# Fitting a nanobody to acylphosphatase, side chain by side chain

A tryptophan lies on one strand of acylphosphatase, offering a binder a broad aromatic surface among charged neighbors. This small enzyme is our target, and the binder is a 114-residue nanobody. Every structure and effect on binding described here is a model's prediction, presumably a reasonable guess, but never a measurement.

Target sequence: MQLELKRDGKKMVQVKVRIYGSVQGVFFRHSARKEAERLGLTGWVRNSDDGSVEAIAEGSKDKLEEFVAWCKKGPTAAEVEKVQVEWNEADENLERFEIV

Starting nanobody: DVQLQESGGGLVQAGGSLRLSCAASGSISSFVIVGWWRQAPGKEREFVARILGYRRIKLADSVKGRFTISIDSAENTLALQMNRLKPEDTAVYYCFAQDLSSYWGQGTQVTVSS

Predicted starting complex, target first:
């Protein structure tokens, strides 16, 4: 028996990202939510006190890879310099992607 | 490094009340998610209640109207008030907190006898 949470029959995973650059005050969080919603991802995004944008996203691995690729560019007004990425098992704590 | 410690579990008769507390070594109000999950023997961990961004509360349907989740900023604790307890609430209750890292407590046993 499969005990995985099923979104599309694939195992759910989690990615943690920390996005550095000129990334706050440029609608990054709003754009990240739109992208996550398009990809069917759950999780959250916030501004950090160190000037970075931080996010956790959960979903299928391939959709999360698209999300990470998007984070490396960001919205037009952003200048992304570095994205730190860590992969984990999903926690499955949220039903949608939230701005925090 | 954040450590979470639950307390307040125990044995209680059906219809009774318990209050669980979760103490955190870091500031509990700085986490994006804080909450409670539970696990009965032989079952998967199940969501009970959480607070997102320190003010957006969600409760599982099975506990709405009976359980209340809150943060005590002065004591730096997360609480779960459990009223009108039923035998099906019997489980180990775990405190959970998440920023970019996920933290789980060791759990506290709640046993509800009929």
């Amino acid at each position: 028996m499969q005990l995985e949470l099923k979104r599309d029959g694939k195992k759910m995973v989690q990615v943690k990202v920390r996005i550095y650059g000129s990334v706050q005050g440029v609608f990054f969080r709003h754009s990240a939510r739109k992208e996550a919603e398009r990809l069917g991802l759950t999780g959250w995004v916030r501004n950090s006190d160190d000037g970075s944008v931080e996010a956790i996203a959960e979903g299928s691995k391939d959709k999360l890879e698209e999300f990470v690729a998007w984070c490396k560019k960001g919205p037009t007004a952003a200048e992304v310099e570095k994205v730190q990425v860590e992969w984990n098992e999903a926690d499955e704590n949220l039903e949608r992607f939230e701005i925090v | 490094d954040v450590q979470l410690q639950e307390s307040g579990g125990g044995l209680v008769q059906a219809g009774g009340s318990l209050r669980l507390s979760c103490a955190a070594s870091g500031s509990i109000s700085s986490f994006v998610i804080v909450g409670w999950w539970r696990q009965a023997p032989g079952k998967e961990r199940e969501f009970v209640a959480r607070i997102l961004g320190y003010r957006r509360i969600k409760l599982a349907d099975s506990v709405k109207g009976r359980f209340t989740i809150s943060i005590d900023s002065a004591e730096n604790t997360l609480a779960l008030q459990m009223n009108r307890l039923k035998p099906e609430d019997t489980a180990v209750y775990y405190c959970f907190a998440q920023d970019l890292s996920s933290y789980w407590g060791q759990g506290t046993q709640v046993t509800v006898s009929s």

Both chains are numbered sequentially, without an antibody numbering scheme, and mutations always refer to the binder.

At the start, the binder's V32, Q98 and L100 surround that tryptophan, the target's W44. The binder's I33, R50 and L52 rest on the target's L94, while its R50, K58 and R56 form salt bridges with the target's E95 and E98. Each candidate is built on the best design so far and compared with it.

## Candidate 1

S30D, R50I, L52I and S102P make the nanobody much less likely to bind, by the model, and no reliable pose emerges. Isoleucine cannot replace R50's salt bridge to the target's E95, and proline lacks the hydroxyl that S102 offers the target's D91. Either loss could matter, but four simultaneous mutations obscure the cause.

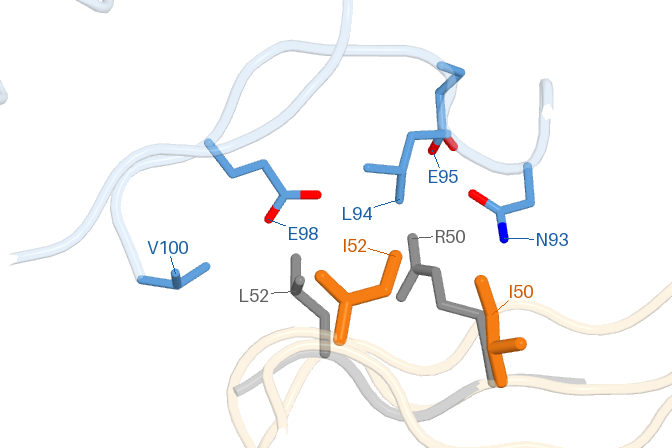
L52I and R50I near the target's L94, E95 and E98, with old side chains gray, new ones orange and target residues blue, as in all the close-ups. In every panel, a dashed line is a polar contact in that particular model; some don't hold up in repeat predictions, and the text doesn't count them.

## Candidate 2

With Q98G and S102G, the predicted chance of binding falls sharply. The original CDR3 residues both hydrogen-bond to the target's D91, and Q98 also engages the target's W44 and I56. Glycines remove those side chains and may loosen the loop. The model cannot place this variant confidently.

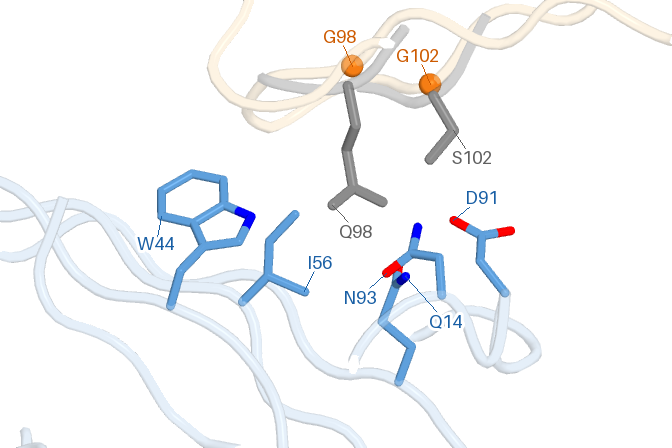
Q98G and S102G beside the target's W44, I56 and D91.

## Candidate 3

I57T leaves the nanobody about as likely to bind, by the model. Neither residue at this CDR2 position keeps contact with the target, which probably explains the indifference. The starting design stays.

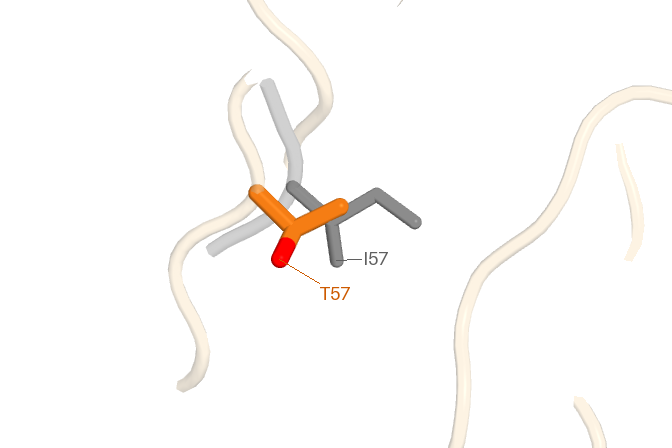
I57T, with no target residue close enough to draw.

## Candidate 4

Pairing L100E with S102G makes binding far less likely in the model, with no dependable pose. The binder's L100 lies against the target's R18, W44 and E54. Glutamate there would trade greasy packing for a negative charge beside that E54, a plausible problem, though S102G also removes a hydrogen bond.

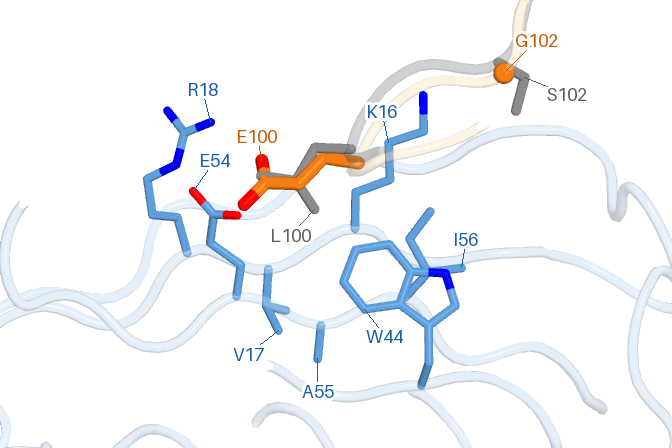
L100E and S102G, laid onto the earlier pose, with the target's R18, W44 and E54.

## Candidate 5

I33L, L52F, L100I and S102T yield a design the model finds less likely to bind. The larger F52 adds contacts with the target's W44 and V100, and T102 preserves the hydrogen bond to the target's D91. However, I100 loses the target's W44, and the binder's R56 gives up a backbone hydrogen bond and sits near the target's like-charged R96. Added packing does not guarantee improvement.

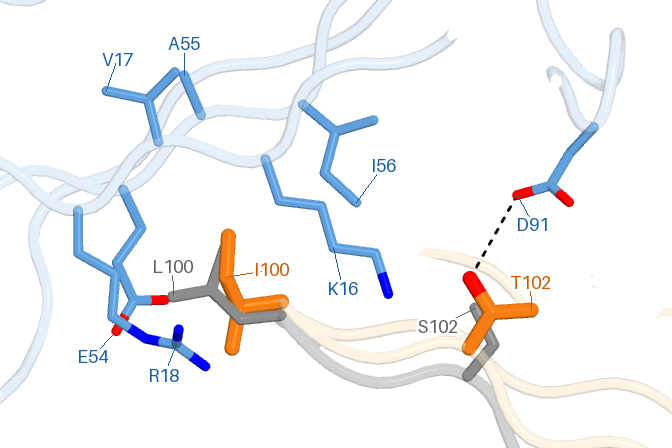
L100I and S102T with the target's K16, R18, E54 and D91.

## Candidate 6

D99F alone leaves the nanobody much less likely to bind, by the model. The original aspartate only grazes the target's W44, R46 and I56, yet replacing it leaves no trustworthy pose. The ring may be too bulky, or the aspartate may help shape CDR3.

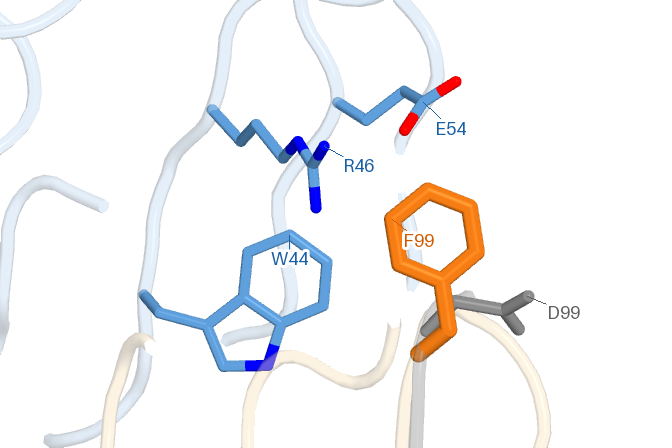
D99F near the target's W44, R46 and E54.

## Candidate 7

After I33P, F96P, Q98D and D99V, binding is predicted to be far less likely, and the pose is unresolved. Prolines may distort the backbone where I33 meets the target's L94 and F96 meets its D91 and N93. Q98D also puts an acid where glutamine bonded to that acidic D91.

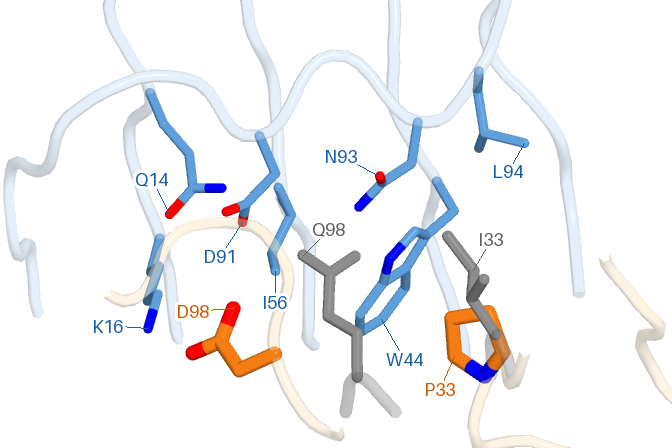
I33P and Q98D, laid onto the earlier pose, with the target's W44, D91 and L94.

## Candidate 8

The model rates S30E, L52R, F96T and Q98N together as much less likely to bind, and settles on no pose. L52R brings charge to a leucine's seat on the target's L94, while Q98N shortens the amide that reaches the target's W44 and D91. Neither can be singled out.

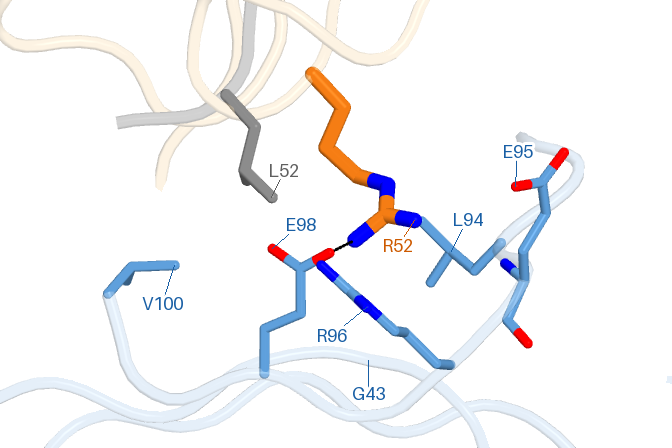
L52R among the target's L94, R96, E98 and V100.

## Candidate 9

V32T with G53S is less likely to bind, by the model. Threonine keeps valine's contacts with the target's W44 and V100 but replaces packing against its R46 with a hydrogen bond. S53, like glycine, only brushes that V100. Perhaps a hydroxyl is poor payment for a methyl here, although losing glycine's flexibility could also contribute.

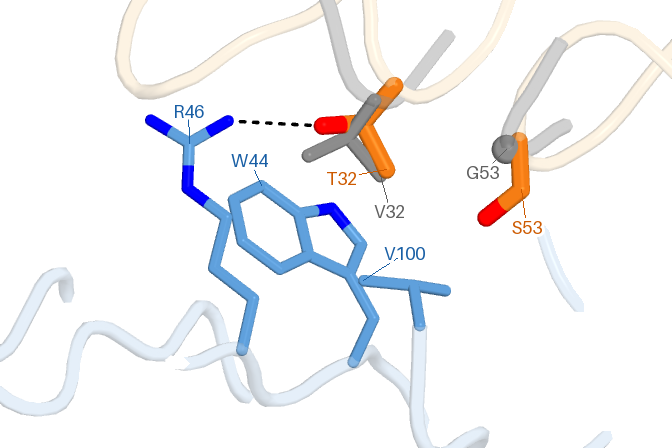
V32T and G53S with the target's W44, R46 and V100.

## Candidate 10

Q98K and S101N make the nanobody more likely to bind, by the model. Lysine gives up glutamine's hydrogen bond to the target's W44 but forms a salt bridge with its D91 and lies against its E92. N101 hydrogen-bonds to the target's K16, which serine scarcely reached, although the binder's L100 loses its backbone bond to that residue.

A positive charge should suit this acidic loop, but the two mutations share the credit. Both carry forward in the new best design so far.

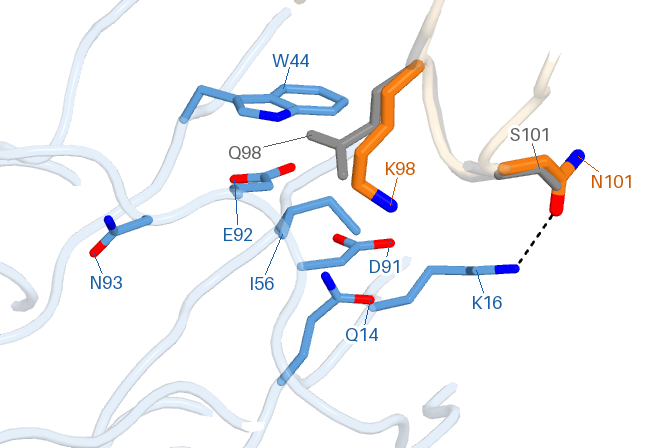
Q98K and S101N with the target's K16, W44, D91 and E92.

## Candidate 11

Combining R50M, L52M, R56K and S102R sharply lowers the predicted likelihood of binding. M52 packs more widely, K56 retains the salt bridge to the target's E98, and R102 gains one to its D91. Yet M50, though still on the target's L94, cannot pair with its E95. That lost bridge is one suspect.

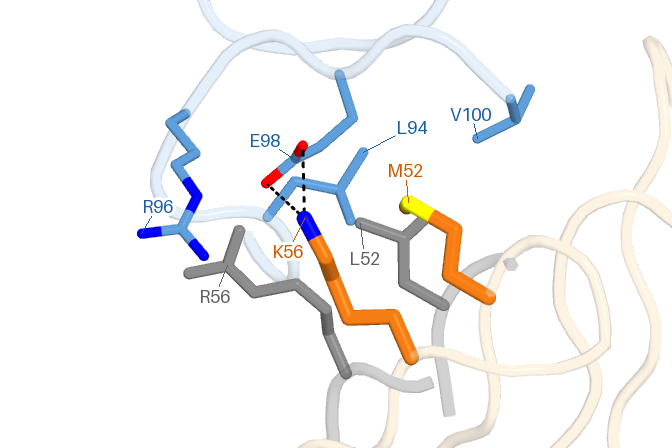
L52M and R56K with the target's L94, R96, E98 and V100.

## Candidate 12

With R50K alone, the nanobody is far less likely to bind, by the model, and has no convincing pose. Arginine both covers the target's L94 and pairs with its E95. Lysine keeps the charge, so arginine's reach and flat, hydrogen-bonding tip probably matter too.

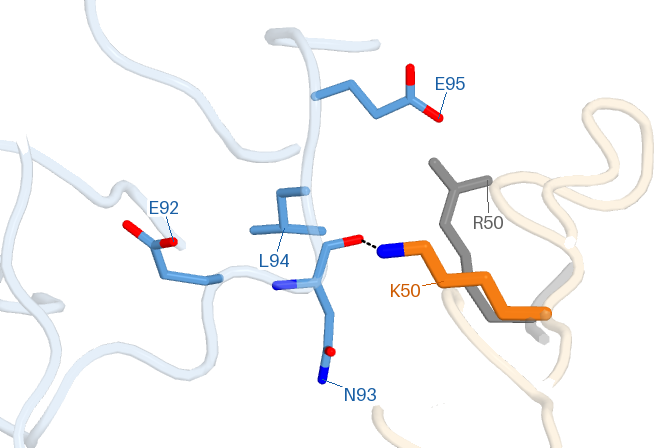
R50K beside the target's L94 and E95.

## Candidate 13

Y54G gives a design the model considers more likely to bind. Neither residue touches the target steadily, so contacts do not explain this, though glycine might ease a turn in CDR2. The mutation joins the best design so far.

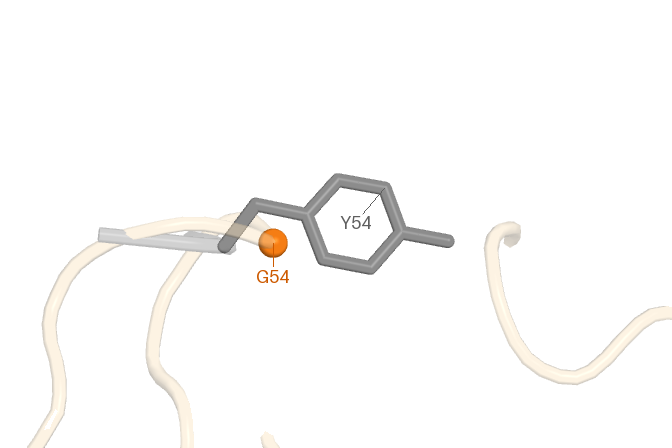
Y54G, with no target residue within drawing range.

## Candidate 14

F31I plus L100K makes predicted binding much less likely and leaves the pose uncertain. The binder's F31 has no lasting target contact, whereas its L100 now packs against the target's K16, R18, W44, E54 and I56. Lysine would bring positive charge near two basic residues, making it the more obvious suspect.

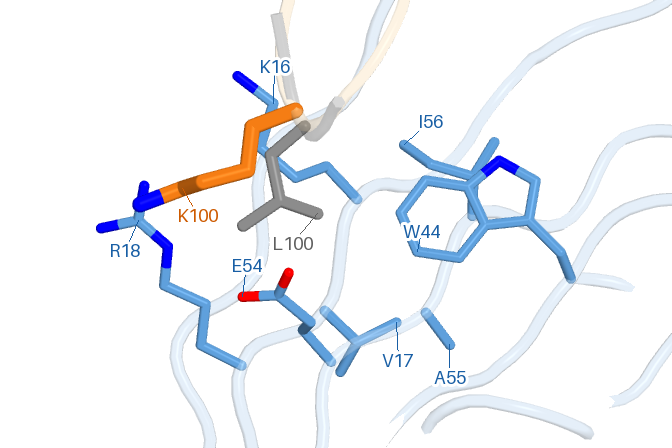
L100K, laid onto the earlier pose, with the target's K16, R18, W44 and E54.

## Candidate 15

I33K, R50H, K58R and K98Y produce a nanobody far less likely to bind, by the model. The pose shifts: H50 and R58 both lose the target's E95, and K33 swaps packing for a bond to the backbone of the target's N93. Y98 reaches the target's W44 but forfeits the salt bridge to its D91. The new contacts apparently cannot replace these charge pairs.

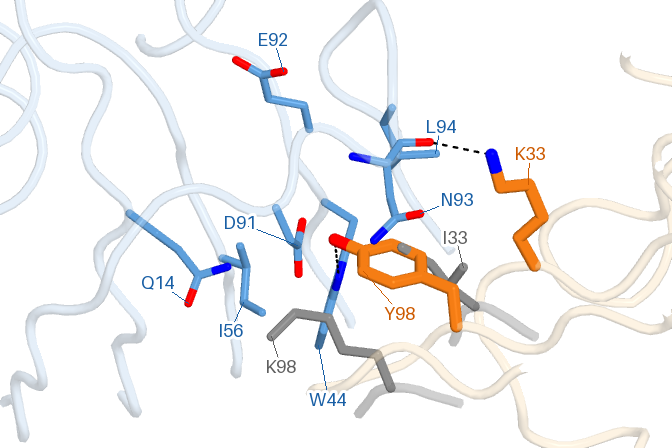
K98Y and I33K with the target's W44, D91, N93 and L94.

## Candidate 16

Under F31Y and V32L, the modelled chance of binding drops steeply, and no firm pose remains. Valine fits among the target's W44, R46 and V100, where a longer leucine may be crowded. F31Y lacks a contact to lose but could alter CDR1's shape.

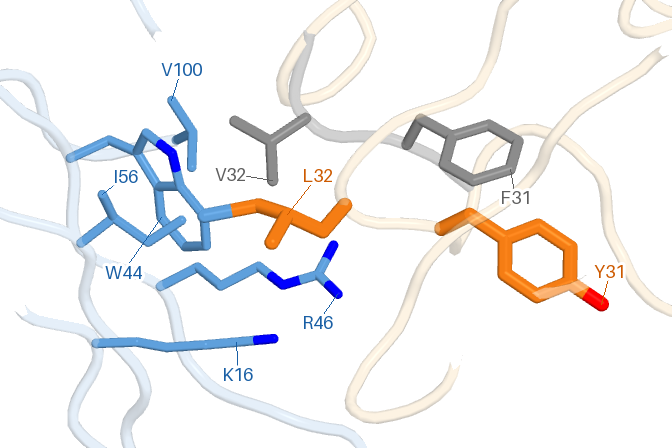
V32L and F31Y with the target's W44, R46 and V100.

## Candidate 17

L52H, G53K, D99S and L100R leave binding much less likely, by the model, again without a credible pose. Two leucines that pack on the target give way to polar or charged residues, and R100 would approach the target's K16 and R18. Losing the binder's D99 may add to the damage.

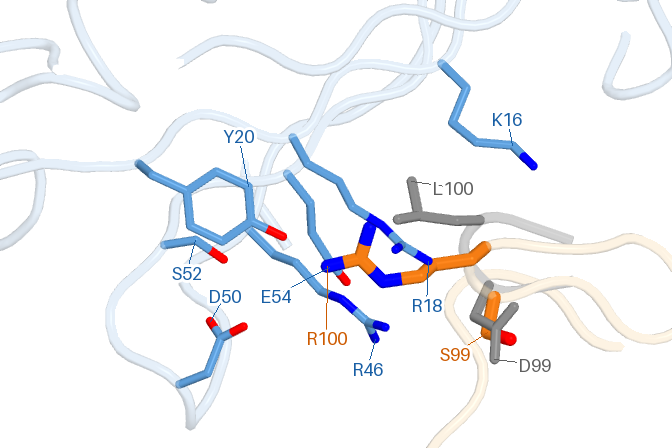
L100R and D99S, laid onto the earlier pose, with the target's K16, R18, R46 and E54.

## Candidate 18

F31L, R56I, F96W and S102G make a design that is more likely to bind, by the model. I56 packs against the target's E98 instead of forming a salt bridge, and G102 drops the hydrogen bond to the target's D91. L31 and W96 only skim the target, while the binder's K98 gains a salt bridge to the target's E92.

The gain cannot be assigned to one mutation, but S102G, also present in candidates 2 and 4, is evidently tolerable in this setting. All four mutations are kept.

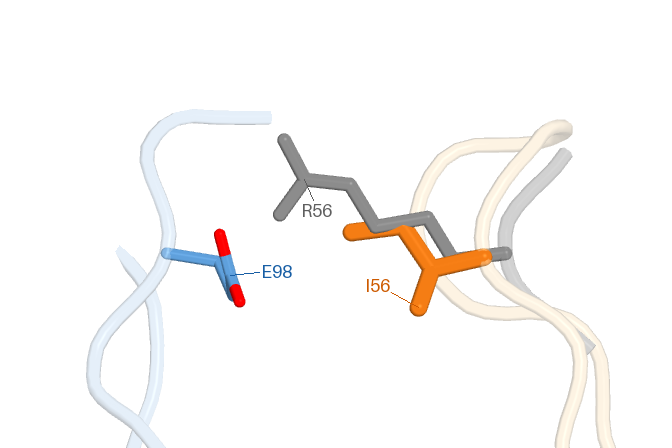
R56I beside the target's E98.

## What this target wants

Candidate 18 is the best overall, carrying F31L, Y54G, R56I, F96W, Q98K, S101N and S102G. The model places it confidently and finds it far more likely to bind than the starting nanobody.

Final nanobody: DVQLQESGGGLVQAGGSLRLSCAASGSISSLVIVGWWRQAPGKEREFVARILGGRIIKLADSVKGRFTISIDSAENTLALQMNRLKPEDTAVYYCWAKDLNGYWGQGTQVTVSS

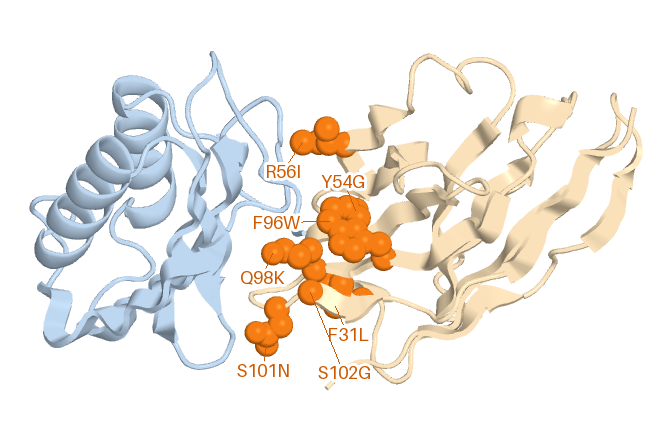
The final complex, with the target pale blue, the binder pale orange and side chains that differ from the start as orange spheres.

The predictions favor compact hydrophobic side chains around the target's W44 and L94, supplied by the binder's V32, I33, L52 and L100. They also favor positive charges facing the target's acidic loop: the binder's R50 and K58 at E95, and its K98 at D91 and E92. The binder's N101 adds an amide for the target's K16. Glycine is preferred to tyrosine at binder position 54, while the salt bridge from position 56 and the hydrogen bond from 102 appear dispensable.

The clearest things to avoid, each tested alone, are lysine at binder position 50 and phenylalanine at 99. Charge at binder position 100, and a larger or more polar residue at 32, also look unfavorable in the predictions, though that evidence comes only from combined mutations.